# Reading a minibinder's interface with a membrane barrel

The target is an outer membrane beta-barrel protein from Flavobacteriaceae.

Target sequence: MKNITLLLIVILSSFYTISAQTATIIGVKGGLNLTFVNVSEANFGENTETEVGFYGGVYFDLNFGENFHLQPEVLYVSLNDFKFLNAPIYLKYSASEQFDILVGPSMNYFFDFFSNKFKVRADLGLNYNFSERLNTHIKYTIGFEEITPNGLFLGIGYRL

Starting binder sequence: ESLLKLYFEKEAEYEKKIEKAIEQLKEGKNPGEAKKFLEKAGEKMLERIEKFIIAAPIVIEVAKNSGSPQDIISAFAEAIKILAA

Predicted starting complex, target first:
């Protein structure tokens, strides 16, 4: 089994090195996670339940083109009894001063519960900038297995 | 117990079924059933990938073609409908 601590150090060191070499914006973001449970195999019927959790974390905005950014994030999510890290790497397209579109994979690391703690998802997001420092965002995340619940992140970000 | 925990337990069981089917193919035990299961699992995975490939460009194309804020928000809502379906 690989040492998770060493892996985190390598990943964080890589992001730090990239940030030091480019014009980088660092920010914090937080808000609500909505996880949509749609059960078809149990005695739950066709009903959808929405589980509400909270998230918070940091993002790094690396401009590498005219309207293109690379935005890795590390978010801590608390969703009832489940706690996990959501760590996406987004390609961000700045369509205007107000709107950005974000797309990319996310690694989701669950601290407990699952024997396979890593789950990969695909994320699509929209970001609205109120000012140079304050923004709001929404992102939808999907899994690739038949019974993987979809999720929605909705929150506020602040550029440091 | 919450439905989220039960749902995640079902997800974990599904992952184990996939692993078992792969092992059945490697060992040649019941390969017809294992192949059928993995083909169905692969079809579901491809369906989800296809939804994302369809949905994400909708937002990007509207934004690139100087779409209004209203058009961008509407495109995002449409993309979410595709992803959620």
């Amino acid at each position: 089994m690989k040492n998770i601590t060493l892996l985190l150090i390598v990943i964080l060191s890589s992001f730090y090195t990239i940030s030091a070499q480019t014009a980088t914006i660092i920010g914090v973001k937080g808000g609500l996670n909505l996880t949509f449970v749609n059960v078809s195999e149990a005695n739950f019927g066709e009903n959808t339940e929405t589980e509400v959790g909270f998230y918070g974390g940091v993002y790094f905005d690396l401009n590498f083109g005219e309207n293109f950014h690379l935005q890795p994030e590390v978010l801590y999510v608390s969703l009832n009894d489940f706690k996990f890290l959501n760590a996406p790497i987004y390609l961000k397209y700045s369509a205007s001063e107000q709107f950005d579109i974000l797309v990319g994979p996310s690694m989701n690391y669950f601290f407990d519960f699952f024997s396979n703690k890593f789950k990969v998802r695909a994320d699509l997001g929209l970001n609205y900038n109120f000012s140079e420092r304050l923004n709001t965002h929404i992102k939808y995340t999907i899994g690739f297995e038949e019974i993987t619940p979809n999720g929605l992140f909705l929150g506020i970000g602040y550029r440091l | 117990e919450s439905l989220l925990k039960l749902y995640f337990e079902k997800e974990a069981e599904y992952e184990k079924k996939i692993e078992k089917a792969i092992e059945q193919l490697k060992e040649g035990k019941n390969p017809g059933e294992a192949k059928k299961f993995l083909e169905k699992a692969g079809e579901k995975m491809l369906e989800r990938i296809e939804k994302f490939i369809i949905a994400a460009p909708i937002v990007i194309e509207v934004a690139k073609n100087s779409g209004s804020p209203q058009d961008i928000i509407s495109a995002f809502a449409e993309a979410i409908k595709i992803l959620a379906a």

Every structure and binding effect described here is calculated, not measured.

## Around the target's K119 and E145 loop

What do E11D and E15L in binder helix 1 do?

Prediction: Computed binding goes down, and the binder's placement becomes uncertain. Both glutamates originally form salt bridges with target K119, despite lying near target E145. Aspartate is shorter and leucine is uncharged, so either edit could weaken that pairing.

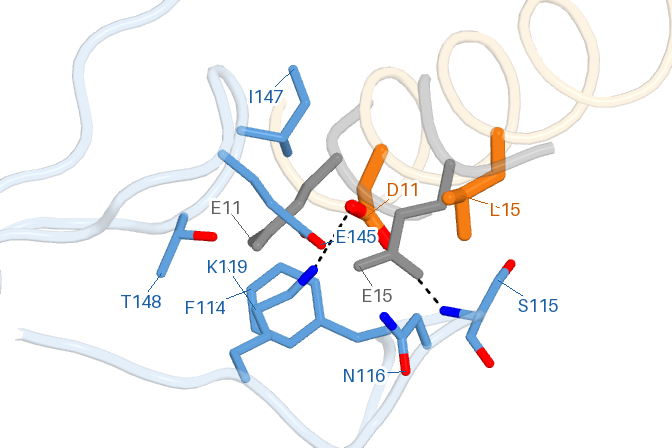
E11D and E15L near target K119, E145 and T148, with old side chains gray, new ones orange and target residues blue. The close-ups each come from a single predicted structure, whose polar contacts are dashed; the text follows the consensus of the predictions, so the two can differ.

What happens with E11N and, in helix 2, R48I?

Prediction: Computed binding goes down sharply, with no reliable pose. In the current lead, E11 hydrogen-bonds to target T148, and R48 to the backbone of target E145 and E146. Asparagine may fall short, and isoleucine's side chain cannot hydrogen-bond.

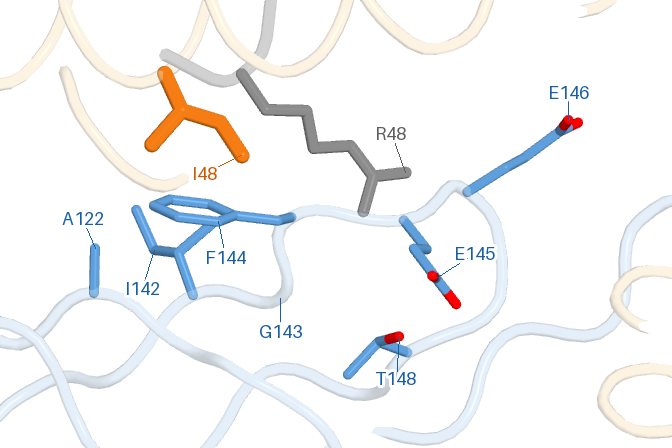
R48I near target F144, E145 and E146.

## Along the target's strands

How does Y7I in helix 1 fare alongside F52R in helix 2?

Prediction: Computed binding goes far down, and no dependable arrangement emerges. Y7 lies against target V37 to V39 and I147 to P149, while F52 covers target V103, L124 and I142. A charge on that greasy patch is plausibly costly, though neither edit is tested alone.

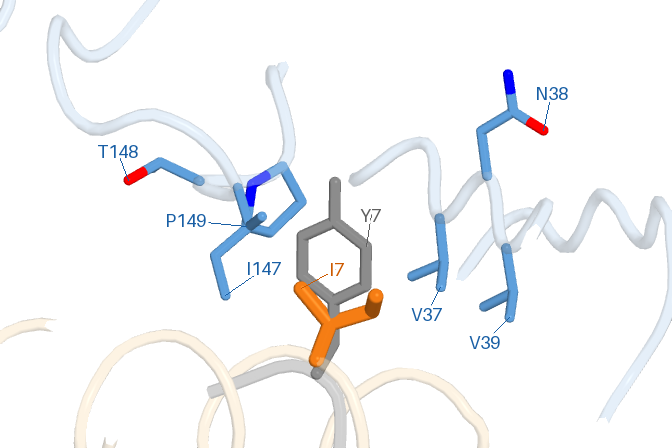
Y7I near target V37, N38, V39 and P149.

What follows from L3V and Y14L in helix 1?

Prediction: Computed binding goes down. V3 keeps target E49 but loses F44, and L14 trades target E145 and E146 for I147. The binder's E11 also lets go of target T148, suggesting that the smaller side chains unsettle their neighbors.

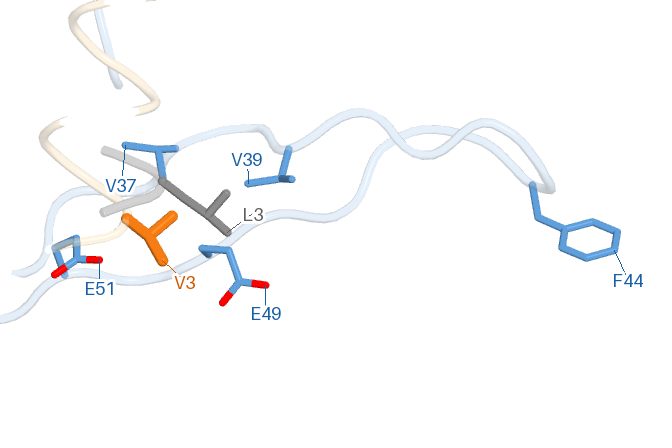
L3V near target F44 and E49.

What about R48L with I72T, F76Q and A84E in helix 3?

Prediction: Computed binding goes down steeply, leaving the pose unresolved. I72 and F76 normally cover nonpolar target residues, including L126, which polar replacements probably suit poorly. L48 cannot make arginine's hydrogen bonds, and A84 only grazes the target to begin with. The blame cannot be divided.

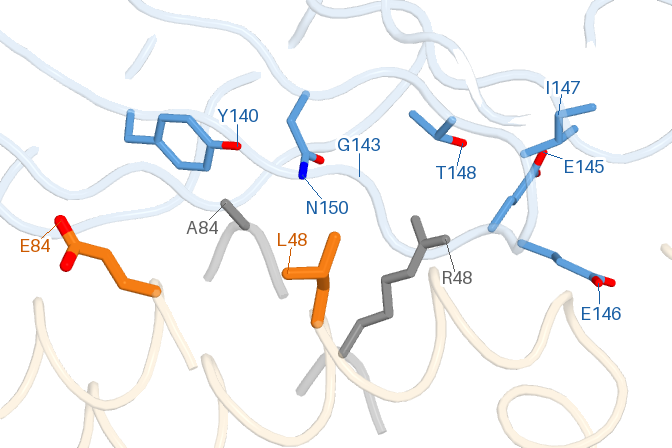
R48L and A84E near target Y140, E145, E146 and N150, with the variant laid onto the earlier design's pose.

What does F76L do alone?

Prediction: Computed binding goes down, without a trustworthy pose. The F76 ring spans target L124, G125, L126 and I138. Glycine leaves room on a strand's surface, and leucine, though also hydrophobic, may be too small to fill it.

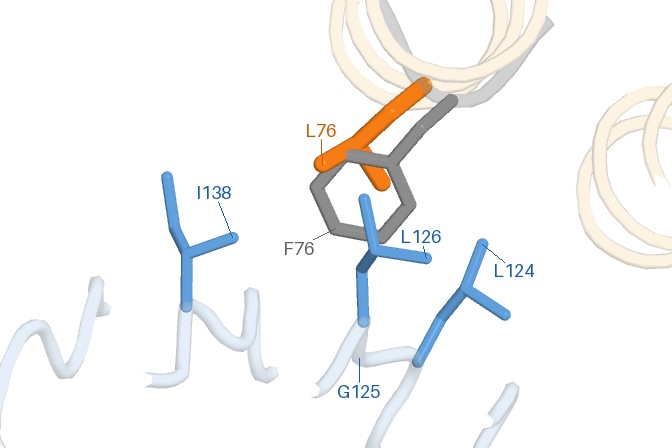
F76L near target L124, G125, L126 and I138.

And if L4I in helix 1 accompanies F76L?

Prediction: Again computed binding goes down and the placement is uncertain. L4 nestles among target V37, E51, L79 and F82. Since F76L alone gives a similar result, the effect of the differently branched isoleucine is unclear.

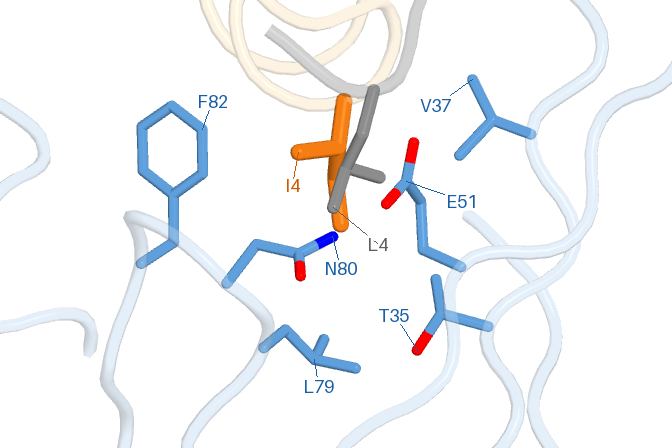
L4I near target V37, E51, L79 and F82.

## Helix 1 and the target's loops

How does the binder respond to K5Y?

Prediction: Computed binding stays about level. K5 rests on target F82 and F113, whereas Y5 finds no lasting partner, and nearby contacts shuffle. The current lead keeps K5.

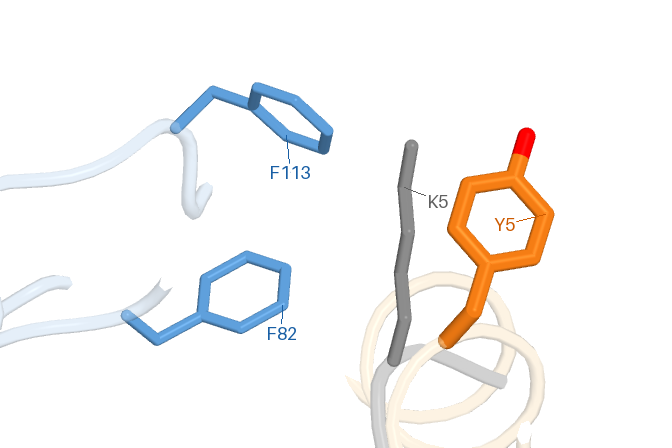
K5Y near target F82 and F113.

What comes of E11Q with R48K?

Prediction: Computed binding is essentially unchanged, and neither edit is kept. Q11 gives up the salt bridge to target K119 and lies against F114 and I147. K48 stays on target F144 and hydrogen-bonds to the G143 backbone. Both remain long and polar, which may explain the tolerance.

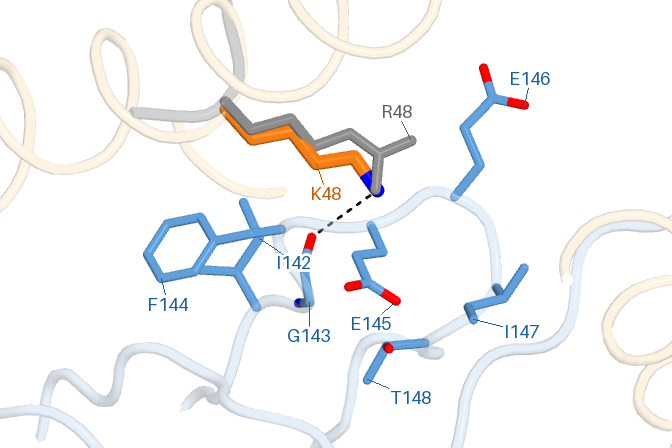
R48K near target I142, G143 and F144.

What if E11Q is paired with L6R?

Prediction: Computed binding goes up, and both edits enter the current lead. Q11 hydrogen-bonds to the backbone of target E146 and I147 and no longer puts a negative charge beside E145. R6 loses leucine's contact with target F44 and gains no stable replacement. The glutamine's chemistry is a plausible help, but this variant does not separate the edits.

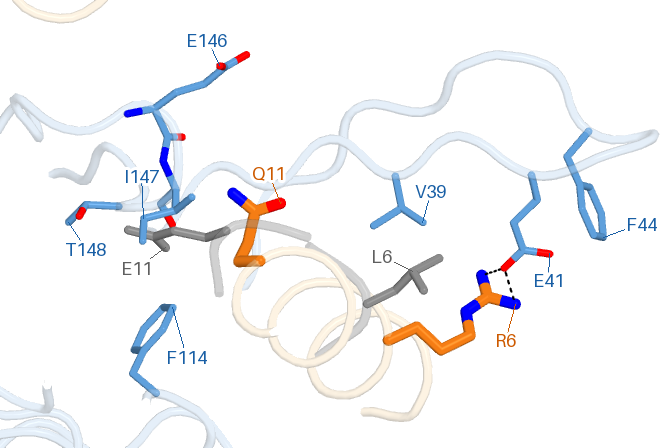
E11Q and L6R near target F44, F114, E146 and I147.

Where does R6S take this design?

Prediction: Computed binding goes down. Neither residue holds a steady target contact, so direct contacts do not explain it. The effect may be indirect: binder L3 loses target V37 and V39, and binder Y7 loses P149.

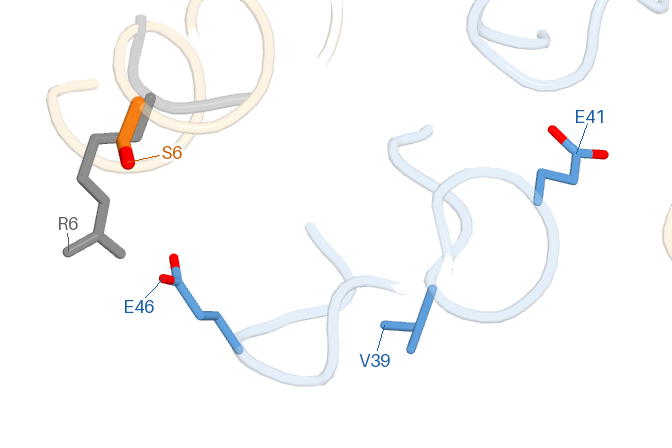
R6S near target V39, E41 and E46.

## Helices 1 and 3 on the barrel

What is the effect of L3K, Y14F, I72A and I80V together?

Prediction: Computed binding goes a long way down, with no convincing pose. In the current lead, L3 touches target V37, V39 and E49, and Y14 touches I147. I72 covers target F99 and L126, and I80 meets Y140. Adding charge at the first site while trimming the others probably erodes hydrophobic packing.

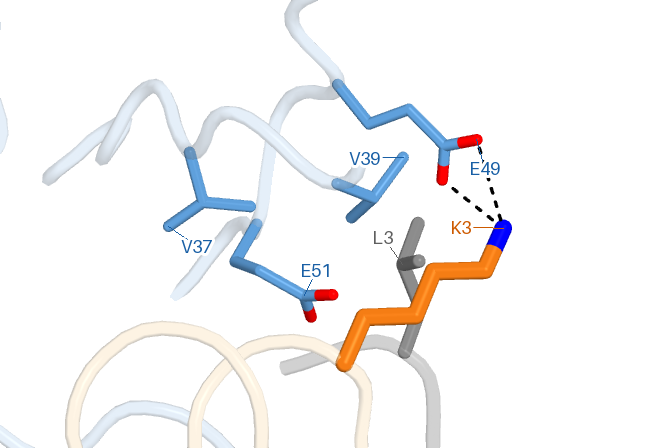
L3K near target V37, V39 and E49.

How does L83W, near the end of helix 3, fare?

Prediction: Computed binding goes down heavily, and the binder has no clear placement. L83 fits against target L124, Y140 and I142, a spot that may be too tight for tryptophan's double ring.

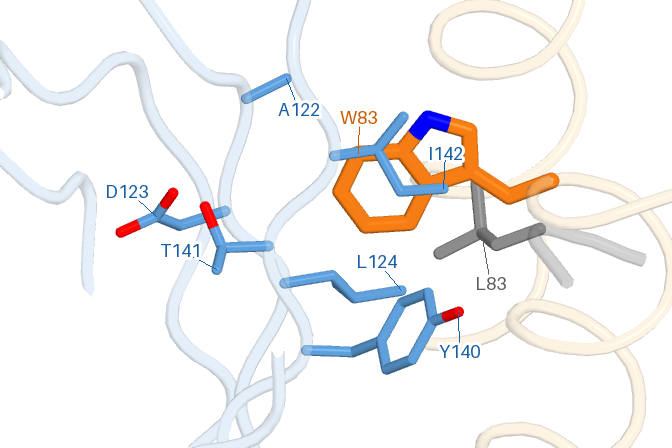
L83W near target L124, Y140 and I142.

What does Y7Q do in helix 1?

Prediction: Computed binding goes up strongly, and Q7 joins the current lead. Like tyrosine, it touches target V37 and P149, but it adds contact with V39 and hydrogen bonds to the backbone of N38 and I147. Its amide appears to bridge strand and loop, something the earlier isoleucine could not do.

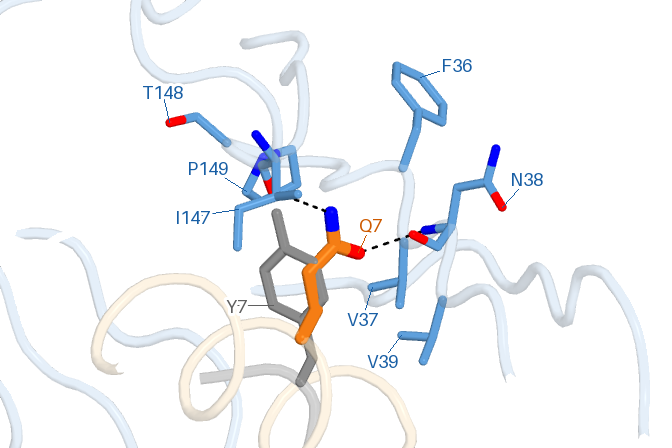
Y7Q near target V37, N38, V39, I147 and P149.

## Helix 2 across the barrel

What results from K5Y with K40R, R48K and K64I in helix 2?

Prediction: Computed binding goes up, and all four edits carry forward. R40 makes a salt bridge with target E146, where K40 had no regular partner. Y5 adds target F113 to its F82 contact. K48 hydrogen-bonds to the target backbone at G143 and E145, rather than G143 and E146, and I64 stays on target Y93. No single edit can claim the gain.

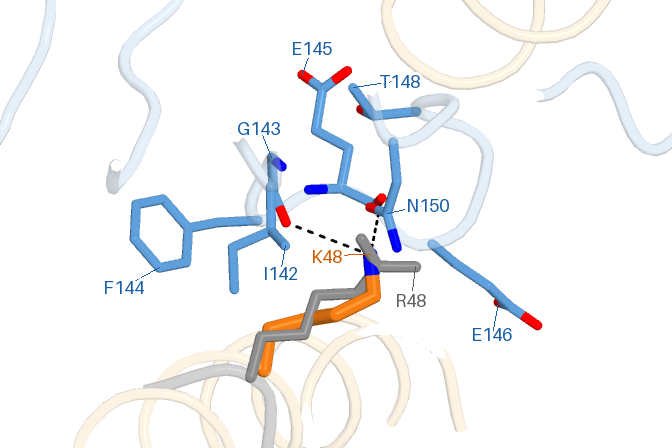
R48K near target G143, F144, E145 and E146.

What does A56V do?

Prediction: Computed binding holds roughly steady, so A56 stays. Valine sits against target V103 and L124, which alanine only brushes, but binder A63 loses target Y93. The extra packing brings no clear benefit.

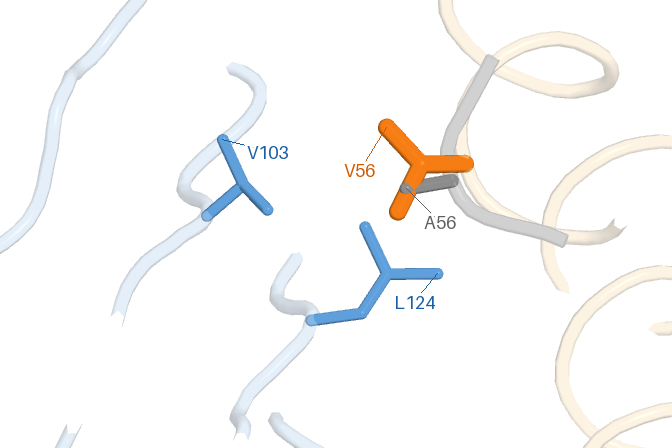
A56V near target V103 and L124.

## What this target wants

The best design carries K5Y, L6R, Y7Q, E11Q, K40R, R48K and K64I. Its computed binding is far above the starting design's, and its interface is modelled with confidence.

Final binder sequence: ESLLYRQFEKQAEYEKKIEKAIEQLKEGKNPGEAKKFLERAGEKMLEKIEKFIIAAPIVIEVAINSGSPQDIISAFAEAIKILAA

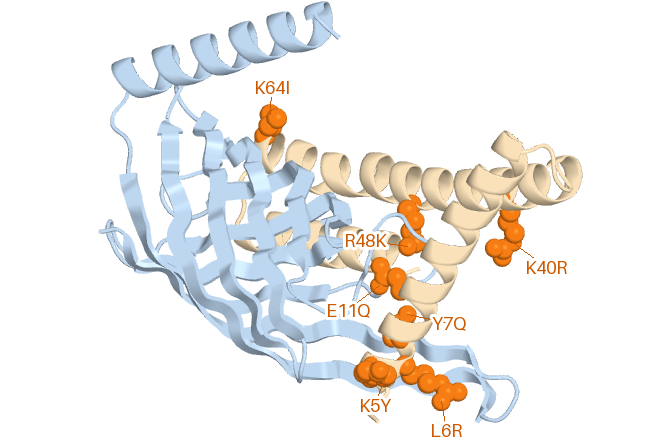
The whole final complex, with the target pale blue, the binder pale orange and side chains that differ from the start as orange spheres.

The predictions favor keeping hydrophobic binder residues on the barrel wall: F52, I72, I80, an aromatic ring at 76 and a leucine-sized side chain at 83. L4 and F8, which is never varied, cover the patch around target F82.

Along the target's G143 to T148 loop, they favor long polar side chains. Q7 has the clearest support, alongside Q11 and lysine or arginine at 48. Positive charges also suit the target's glutamates: in the final model, binder R40 pairs with E146 and R6 with E41, while binder E15 retains target K119.

The predictions argue against F76L, L83W and R6S individually. With less certainty, because the edits come in groups, they discourage charged, polar or smaller residues on the hydrophobic patches, shorter side chains at 11 and nonpolar ones at 48.